The site considered here, on a DUF5753 domain-containing protein from Lentzea, mixes acidic, basic and hydrophobic side chains across helices and loops. A binder must cover the nonpolar surface without burying charges unpaired. The binder is an antibody Fv, with its heavy chain (HC) and light chain (LC) each numbered sequentially.

Target sequence: MNVVHGLLQAPDYIPYVVHASSKLSADERPTVISNRIARQMTVLDGYRTVTIYMHEQALRLPVGSPEIMAEQYHHLLRLSVRPYLTIRVVPTAFGPHAGLAGDFDLLKFKKIPPIVYVESEGANVFLEDQPSVGLYDTALMSLGRAALDEAQTRKLITDIIGEEFQHGQVAEE

Starting Fv: VH: EVQLLESGGGLVQPGGSLRLSCAASGFTVSYYHMNWVRQAPGKGLEWVSSIEDIRGLTYYADSLKGRFTISRDNSKNTLYLQMNSLRAEDTAVYYCARIRYSALDIWGQGTLVTVSS VL: QSVLTQPPSASGTPGQRVTISCTGTSSLIDGGNLVSWYQQLPGTAPKLLIYGNNIRPSGVPNRFSGSKSGTSASLAISGLRSEDFADYYCGTEDFSLDRIVFGGGTRLEIK

A model of the two together, with the target as the first chain:
């Protein structure tokens, strides 16, 4: 399921993603939600330079309600101007590319070795050995050719906001 | 139910200090950009300060020149505004408000600060 | 001086339509920032009326509508009612300067 990247999820969006997980009991969900938010605060601390590639499908898959998606889009716009964070969307029209082989992130830092982050349902794995990071660097070069730049990404998000609210109204919560 | 409740307002002499509190319920204050906005009697709305959700960075209106400090206590789910070197021009109702949709979606009812001799 | 300019007052009669303008700089309104509108009834806190230029939150009647064109935004109120007597503020979160900017406010009178 292509949802908004976990590091970019708004607080209102996270519960709907977590509640859709078939592996979690109702008792586990609050801890998973709070841990995801805490991880965002830890990774997006301003001391790291982070580049995140995200598929356009993640922006178009409805999660929760129109209000939940509206906050998610505005949250992305606010994050997109942070100097420590680069957000680049891979458009649906690009077609198949190396990044479709799996979900991963390469976290690049100014002062410490790169870390590959692999997110899966119920578990999160960090890969720090140099051969593993090198393989994902090649995939990220392919994504870099496919993805919109930062300005194009912000424009796409703004256009989606305009499209989503041309046809209707905010659903009652 | 999502609510914000300000307290700590009152009468203070020029040059004095006051700390405002804003208790949040129904949501976790550290998950959102939080703000103070003031309104002098008969006047419009004026943004005072913000605290960022992720890094906790703080931002202030230029006119305050370091006299005010926004902070939060996540264990108490409470936002604060420390006001020092108060002037008559600081007389206003002070609101706390939450950012959602790049707009202030939830406001408290405000607390009055009067700076007068 | 407010960076967002609103007329200080507006008026209308019950059943009519009124429009309140909000004008700013190109970087503030014509760029990537989004306009919100707030209603402040006498003696009460402001309440969010419109966000995202033209989106109504749940519970706001559809006779309130927002728009943005160039460096100007507008709030339109159709079918005016006596309870619409209030002060109306436009605002925006200025992402580039990490601030929130309000217009000076417009007092709407129902005659």
């Amino acid at each position: 399921m292509n949802v908004v990247h976990g590091l970019l999820q708004a607080p209102d969006y996270i519960p709907y993603v977590v509640h859709a997980s078939s592996k979690l009991s109702a008792d586990e969900r609050p801890t998973v939600i709070s841990n995801r938010i805490a991880r965002q605060m830890t990774v997006l601390d301003g001391y790291r330079t982070v580049t995140i590639y995200m598929h356009e499908q993640a922006l178009r898959l409805p999660v929760g309600s129109p209000e939940i998606m509206a906050e998610q889009y505005h949250h992305l716009l606010r994050l997109s101007v942070r100097p420590y964070l680069t957000i680049r969307v891979v458009p649906t029209a690009f077609g198949p590319h190396a990044g479709l082989a799996g979900d991963f992130d390469l976290l690049k830092f100014k002062k410490i070795p790169p870390i590959v982050y692999v997110e899966s349902e119920g578990a999160n794995v960090f890969l720090e050995d140099q051969p593993s990071v090198g393989l994902y660097d090649t995939a990220l070069m392919s994504l870099g050719r496919a993805a919109l730049d930062e300005a194009q990404t912000r424009k796409l998000i703004t256009d989606i906001i305009g499209e989503e609210f041309q046809h209707g109204q905010v659903a009652e919560e | 139910e999502v609510q914000l409740l300000e307290s700590g307002g009152g009468l203070v002499q020029p040059g004095g200090s006051l700390r405002l509190s804003c208790a949040a319920s129904g949501f976790t204050v550290s998950y959102y950009h939080m703000n103070w906005v003031r309104q002098a009697p008969g006047k419009g709305l004026e943004w005072v300060s913000s605290i960022e959700d992720i890094r906790g960075l703080t931002y202030y209106a230029d006119s305050l020149k370091g006299r005010f400090t926004i902070s939060r206590d996540n264990s108490k789910n409470t936002l604060y505004l420390q006001m020092n070197s108060l002037r008559a021009e600081d007389t206003a109702v002070y609101y706390c408000a939450r950012i959602r949709y790049s707009a202030l979606d939830i406001w408290g009812q405000g607390t009055l600060v009067t700076v007068s001799s | 001086q407010s960076v967002l300019t609103q007329p200080p007052s507006a008026s209308g009669t019950p059943g009519q339509r009124v429009t309140i303008s909000c004008t700013g700089t190109s970087s503030l309104i014509d760029g990537g920032n989004l306009v919100s509108w707030y209603q402040q009834l006498p003696g009460t806190a402001p309440k969010l009326l419109i966000y995202g230029n033209n989106i109504r939150p749940s519970g706001v009647p559809n006779r309130f509508s927002g728009s943005k064109s160039g460096t100007s935004a507008s709030l339109a109120i159709s079918g005016l009612r006596s309870e619409d007597f209030a002060d109306y503020y436009c605002g925006t979160e200025d992402f580039s300067l990490d601030r929130i900017v309000f217009g000076g406010g417009t007092r709407l009178e129902i005659k």

All structures and binding outcomes are computational estimates, and none has been measured. Each trial applies two swaps to the best design so far, called the parent, so their individual effects can only be inferred. Residues labelled HC or LC belong to the binder, and all others to the target.

## Trial 1

The variant with I to N at HC position 54 and E to D at LC position 93 is predicted to be affinity-lowering. In CDR-H2, isoleucine lies against M41 and L44, whereas asparagine retains only M41, plausibly because a polar amide suits this hydrophobic patch poorly. LC D93 preserves the salt bridge to R78. HC S102 gains a hydrogen bond to H74, but LC Y51 leaves that residue and HC R55 approaches the like-charged R82.

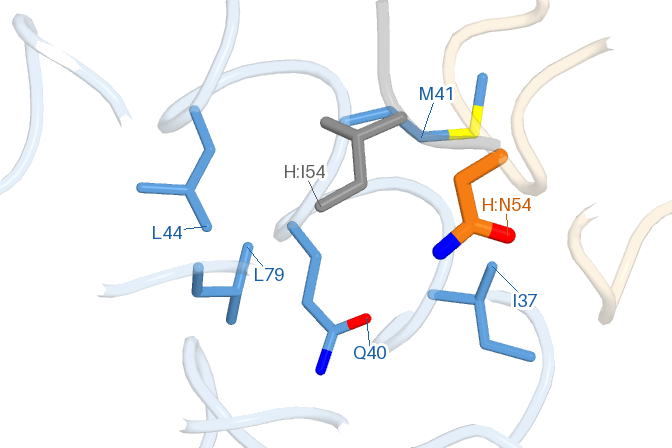
I to N at HC position 54, with the old side chain gray, the new one orange, and target residues including M41 and L44 blue. Here and below, any dashes link polar atoms that lie close in one sampled model; some don't hold up in repeat predictions, and the text doesn't count them.

## Trial 2

For H to Q at HC position 33 with R to H at HC position 100, the computed verdict is strongly destabilizing for binding. No reliable complex emerges. In the parent, HC H33 rests against R78, while HC R100 in CDR-H3 pairs with D12 and lies along E71. Histidine, shorter and mostly uncharged, probably cannot replace that ion pair.

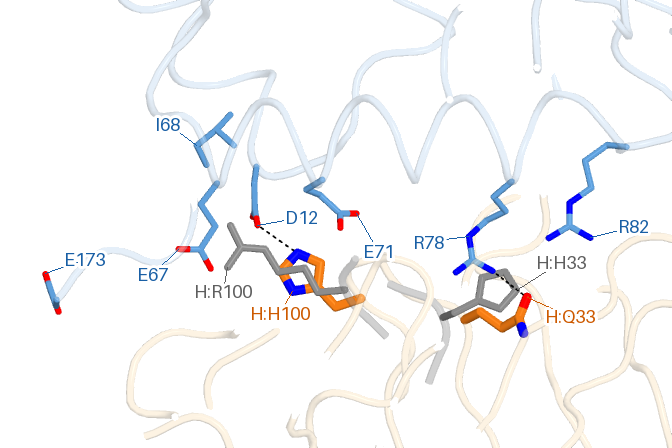
R to H at HC position 100 and H to Q at HC position 33, near D12, E71, R78 and R82.

## Trial 3

With D to H at HC position 53 and Y to F at HC position 101, predicted engagement of the target improves. HC F101 keeps the tyrosine's contacts with E67, A70 and E71, including a backbone hydrogen bond to E71, so the hydroxyl appears dispensable. HC position 53 only grazes M41 and H75, and now P11. HC R55 gains contact with L44, and LC F95 a backbone hydrogen bond to R82. Neither swap clearly explains the gain, and this variant becomes the parent.

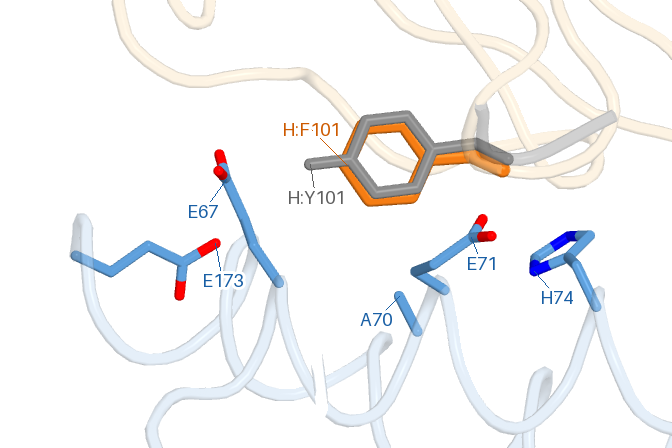
Y to F at HC position 101, beside E67, A70 and E71.

## Trial 4

Relative to the parent, Y to F at HC position 31 with R to K at HC position 100 gives a predicted loss in binding. HC F31 in CDR-H1 still covers P11 and I37, and lysine keeps both the D12 salt bridge and the E71 contact. Only LC Y51 loses a contact, with A70. This explains little, although arginine's broader guanidinium group may suit the acidic surroundings better.

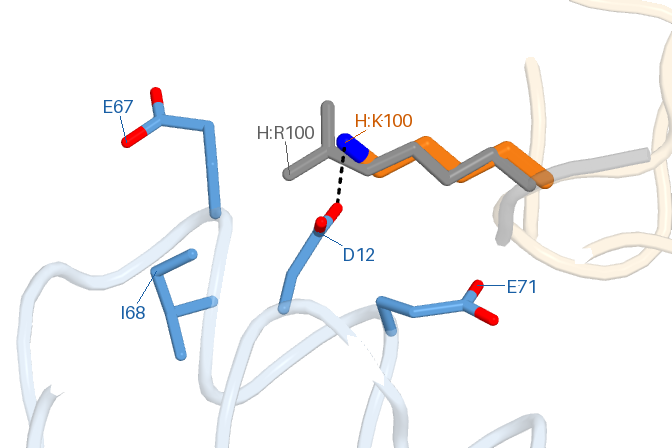
R to K at HC position 100, among D12, E67 and E71.

## Trial 5

Combining I to F at HC position 54 with D to E at LC position 98 makes for a worse binder in the prediction. The ring extends beyond L44 to Q40, M41, H75 and L79, and LC E98 maintains the salt bridge to R82. However, HC R55 loses L44 and LC F95 loses its bond to R82. The larger side chains may displace neighbours, offsetting the added coverage.

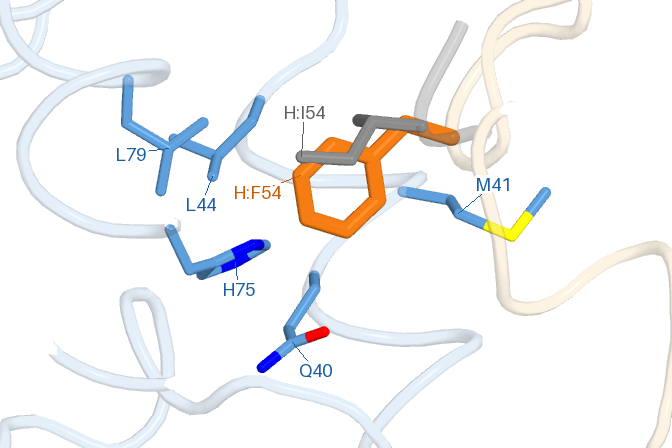
I to F at HC position 54, with Q40, M41, L44, H75 and L79.

## Trial 6

The variant with Y to K at HC position 31 and Y to W at LC position 51 is expected to lower affinity. Lysine exchanges the nonpolar contacts with P11 and I37 for a salt bridge to D12. Tryptophan, at a framework position, adds F165 to A70 and H74. The Fv shifts, gaining a backbone hydrogen bond from HC F101 to H74 but pulling HC I54 off L44 and HC R55 off L44 and Y84. The new contacts apparently do not repay those losses.

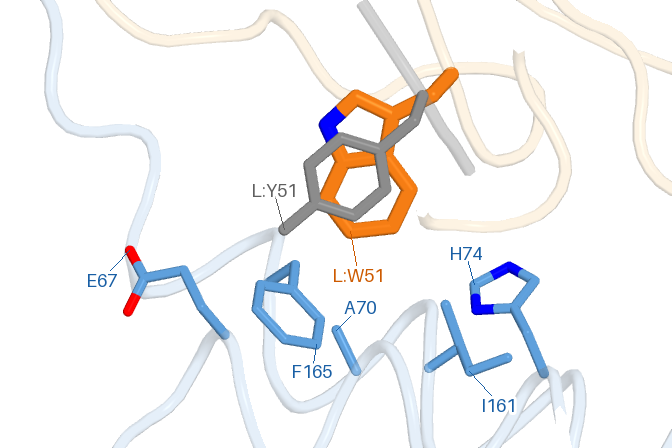
Y to W at LC position 51, near A70, H74 and F165.

## Trial 7

S to T at HC position 102 with F to G at LC position 95 is modelled as severely destabilizing for binding. The complex cannot be placed with confidence. Glycine removes the CDR-L3 side chain that covers L77, R78 and V81, and may loosen the loop. Threonine could also crowd H74, which the serine touches.

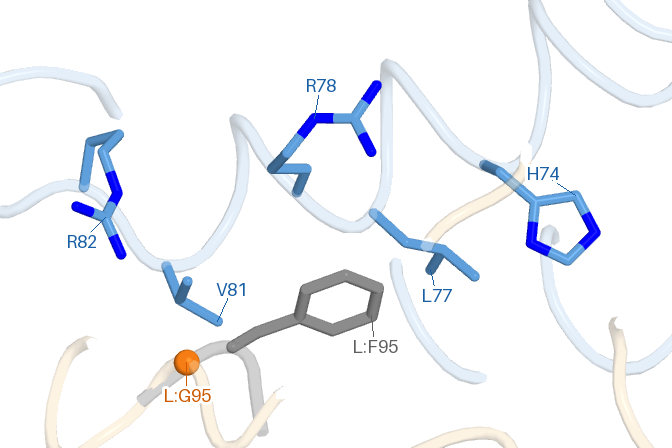
F to G at LC position 95, facing L77, R78 and V81.

## Trial 8

After R to N at HC position 100 and R to Q at LC position 56, computed engagement falls sharply. No dependable binding geometry remains. LC R56 in CDR-L2 merely skims G168 and Q169 in the parent, so the likelier cause is asparagine's inability to form a salt bridge with D12.

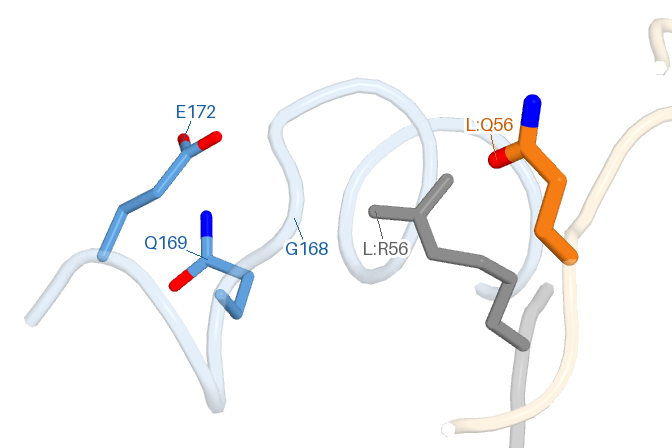
R to Q at LC position 56, near G168, Q169 and E172.

## Trial 9

The predicted binding outcome for F to I at HC position 101 with Y to T at LC position 51 is a large loss against the parent. Isoleucine retains A70 and E71 but not E67, while threonine gives up A70 and H74. Removing both rings probably leaves this helix poorly covered. LC F95 also loses its bond to R82. New hydrogen bonds from HC E52 to Y84 and LC N54 to the F165 backbone do not compensate.

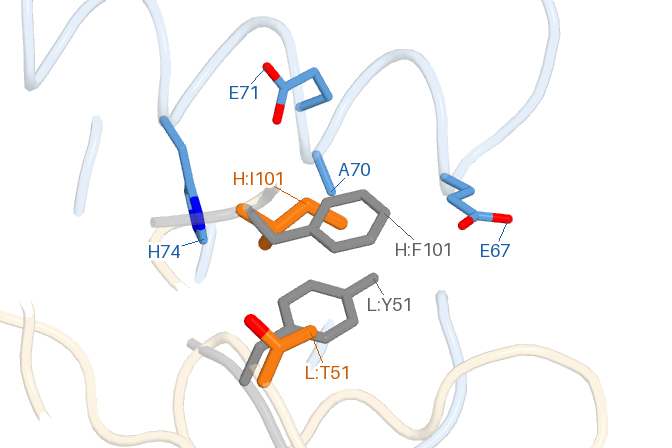
F to I at HC position 101 and Y to T at LC position 51, beside E67, A70, E71 and H74.

## Trial 10

Y to P at HC position 32 with R to P at LC position 56 makes for a much poorer predicted binder. Neither proline holds a persistent contact, and the hydrogen bond from HC Y32 to D12 disappears. Proline may also distort both loops. HC I54 gains M41, but LC Y51 loses A70 and LC F95 its bond to R82.

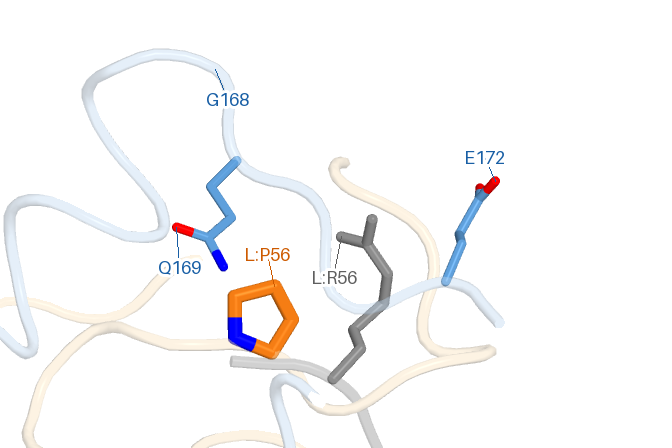
R to P at LC position 56, with G168, Q169 and E172.

## Trial 11

The variant with Y to F at HC position 59 and R to G at HC position 100 is predicted to be strongly affinity-lowering. Its placement on the target is uncertain. HC Y59 only brushes R82 in the parent, so its hydroxyl probably matters less than the arginine side chain that engages D12 and E71.

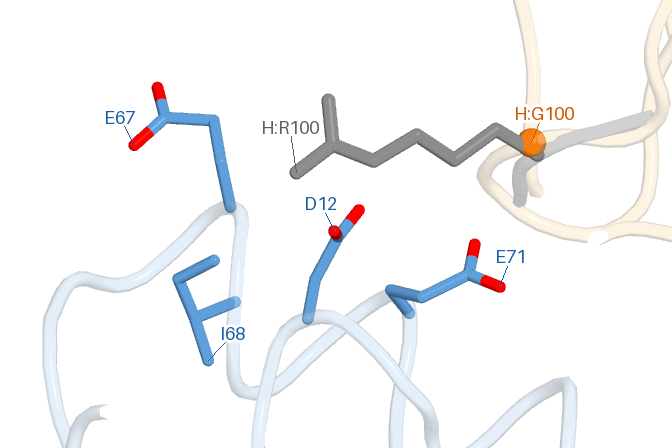
R to G at HC position 100, near D12, E67 and E71.

## Trial 12

For R to Q at HC position 55 with E to F at LC position 93, the computed verdict is stabilizing for binding. Glutamine gives up L44 and G46, keeps the hydrogen bond to the D45 backbone and adds one to Y84. It also removes a positive charge near R82. LC F93 replaces the salt bridge to R78 with ring contact, a plausible fit because arginine's flat guanidinium associates well with aromatics.

HC S102 gains hydrogen bonds to H74 and R78, while HC H33 loosens from R78, LC Y51 leaves H74 and LC F95 loses its bond to R82. Both swaps pass into the new parent.

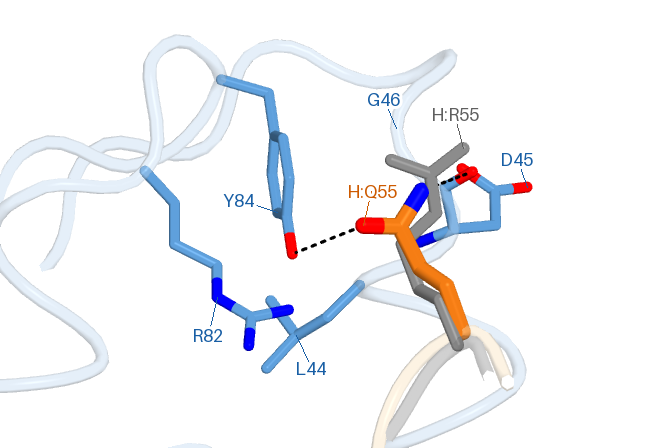
R to Q at HC position 55, among L44, D45, R82 and Y84.

## Trial 13

With Y to M at HC position 32 and F to Y at HC position 101, modelled engagement declines. Methionine barely reaches D12 and cannot reproduce the tyrosine's hydrogen bond. HC Y101 exchanges E67 for H74 and keeps its backbone bonds. Either swap may contribute, since tyrosine at HC position 101 is also on the weaker side of trial 3.

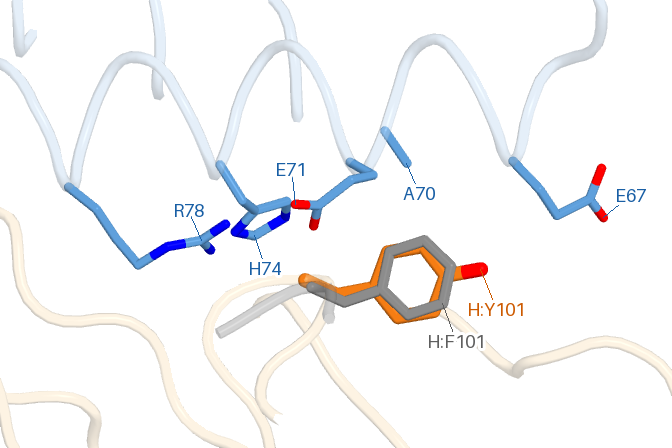
F to Y at HC position 101, beside E67, A70, E71 and H74.

## Trial 14

Compared with the parent, Y to E at HC position 32 with R to G at LC position 56 brings a large predicted loss in binding. HC Y32 bonds to D12 and, in this parent, LC R56 bonds to Q169. Neither replacement stays in contact with the target, and glutamate is probably repelled by D12.

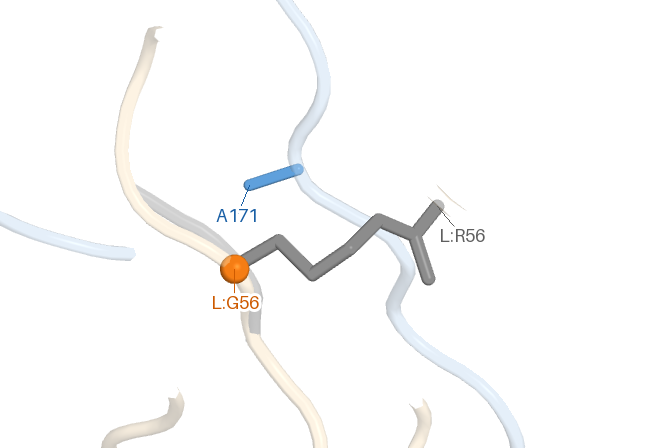
R to G at LC position 56, near A171, with the old binder superimposed on the new pose.

## Trial 15

H to D at HC position 33 with F to L at LC position 95 makes for a better predicted binder. Where histidine only skirts R78 and R82, aspartate forms salt bridges with both. Leucine releases R78 but still covers L77 and V81, suggesting that an aliphatic side chain suffices. HC Y32 gains P11, and HC E52 settles against R82 and bonds to Y84, although HC Q55 loses its bond to the D45 backbone. Both swaps are retained.

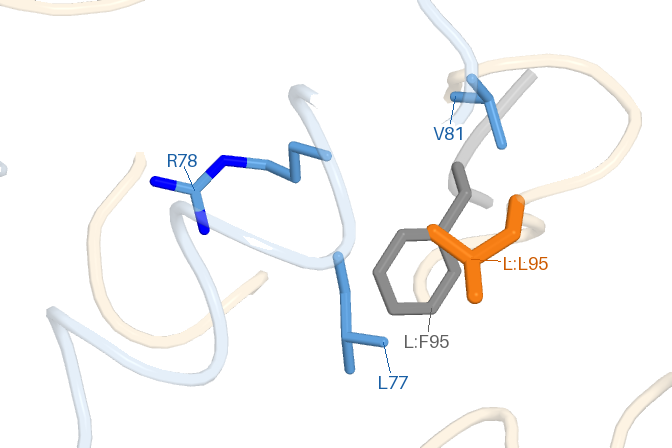
F to L at LC position 95, facing L77, R78 and V81, with the old binder superimposed on the new pose.

## Final design

The best design combines the swaps of trials 3, 12 and 15, giving HC D33, H53, Q55 and F101 with LC F93 and L95. Its modelled interface is confident, and it is predicted to bind far better than the starting Fv.

Final Fv: VH: EVQLLESGGGLVQPGGSLRLSCAASGFTVSYYDMNWVRQAPGKGLEWVSSIEHIQGLTYYADSLKGRFTISRDNSKNTLYLQMNSLRAEDTAVYYCARIRFSALDIWGQGTLVTVSS VL: QSVLTQPPSASGTPGQRVTISCTGTSSLIDGGNLVSWYQQLPGTAPKLLIYGNNIRPSGVPNRFSGSKSGTSASLAISGLRSEDFADYYCGTFDLSLDRIVFGGGTRLEIK

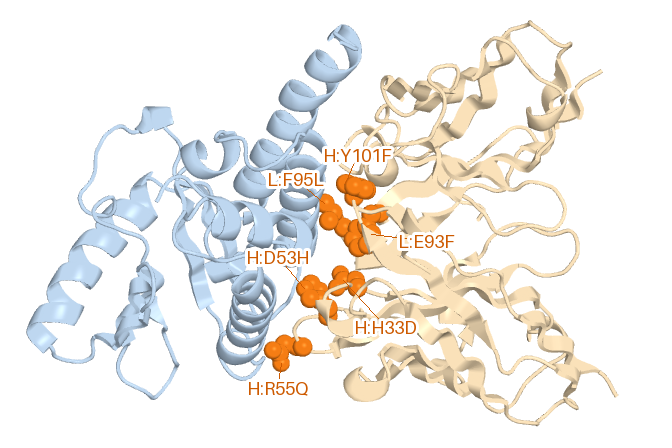
The final complex, with the target pale blue, the binder pale orange, and side chains that differ from the start as orange spheres.

The predictions favor a binder that matches two oppositely charged patches. On the acidic side, HC R100 pairs with D12 and E67, and HC Y32 hydrogen-bonds to D12. Every variant replacing either fares worse, although always alongside a second swap. On the basic side, R78 and R82 are met by the carboxylates of HC D33, HC E52 and LC D98, with the ring of LC F93 and the hydroxyl of HC S102 also engaging R78.

Around these charges, the models prefer HC Y31 over P11 and I37, HC F101 along E67, A70 and E71, and moderately sized hydrophobes at HC position 54 for L44 and LC position 95 for L77 and V81. Neutral, polar HC Q55 suits the surface around D45 and Y84. The predictions disfavor like charges near D12 or R82, glycine or proline at the contact positions tried, small replacements for the rings at HC position 101 and LC position 51, and extra bulk that comes at the cost of neighbouring contacts.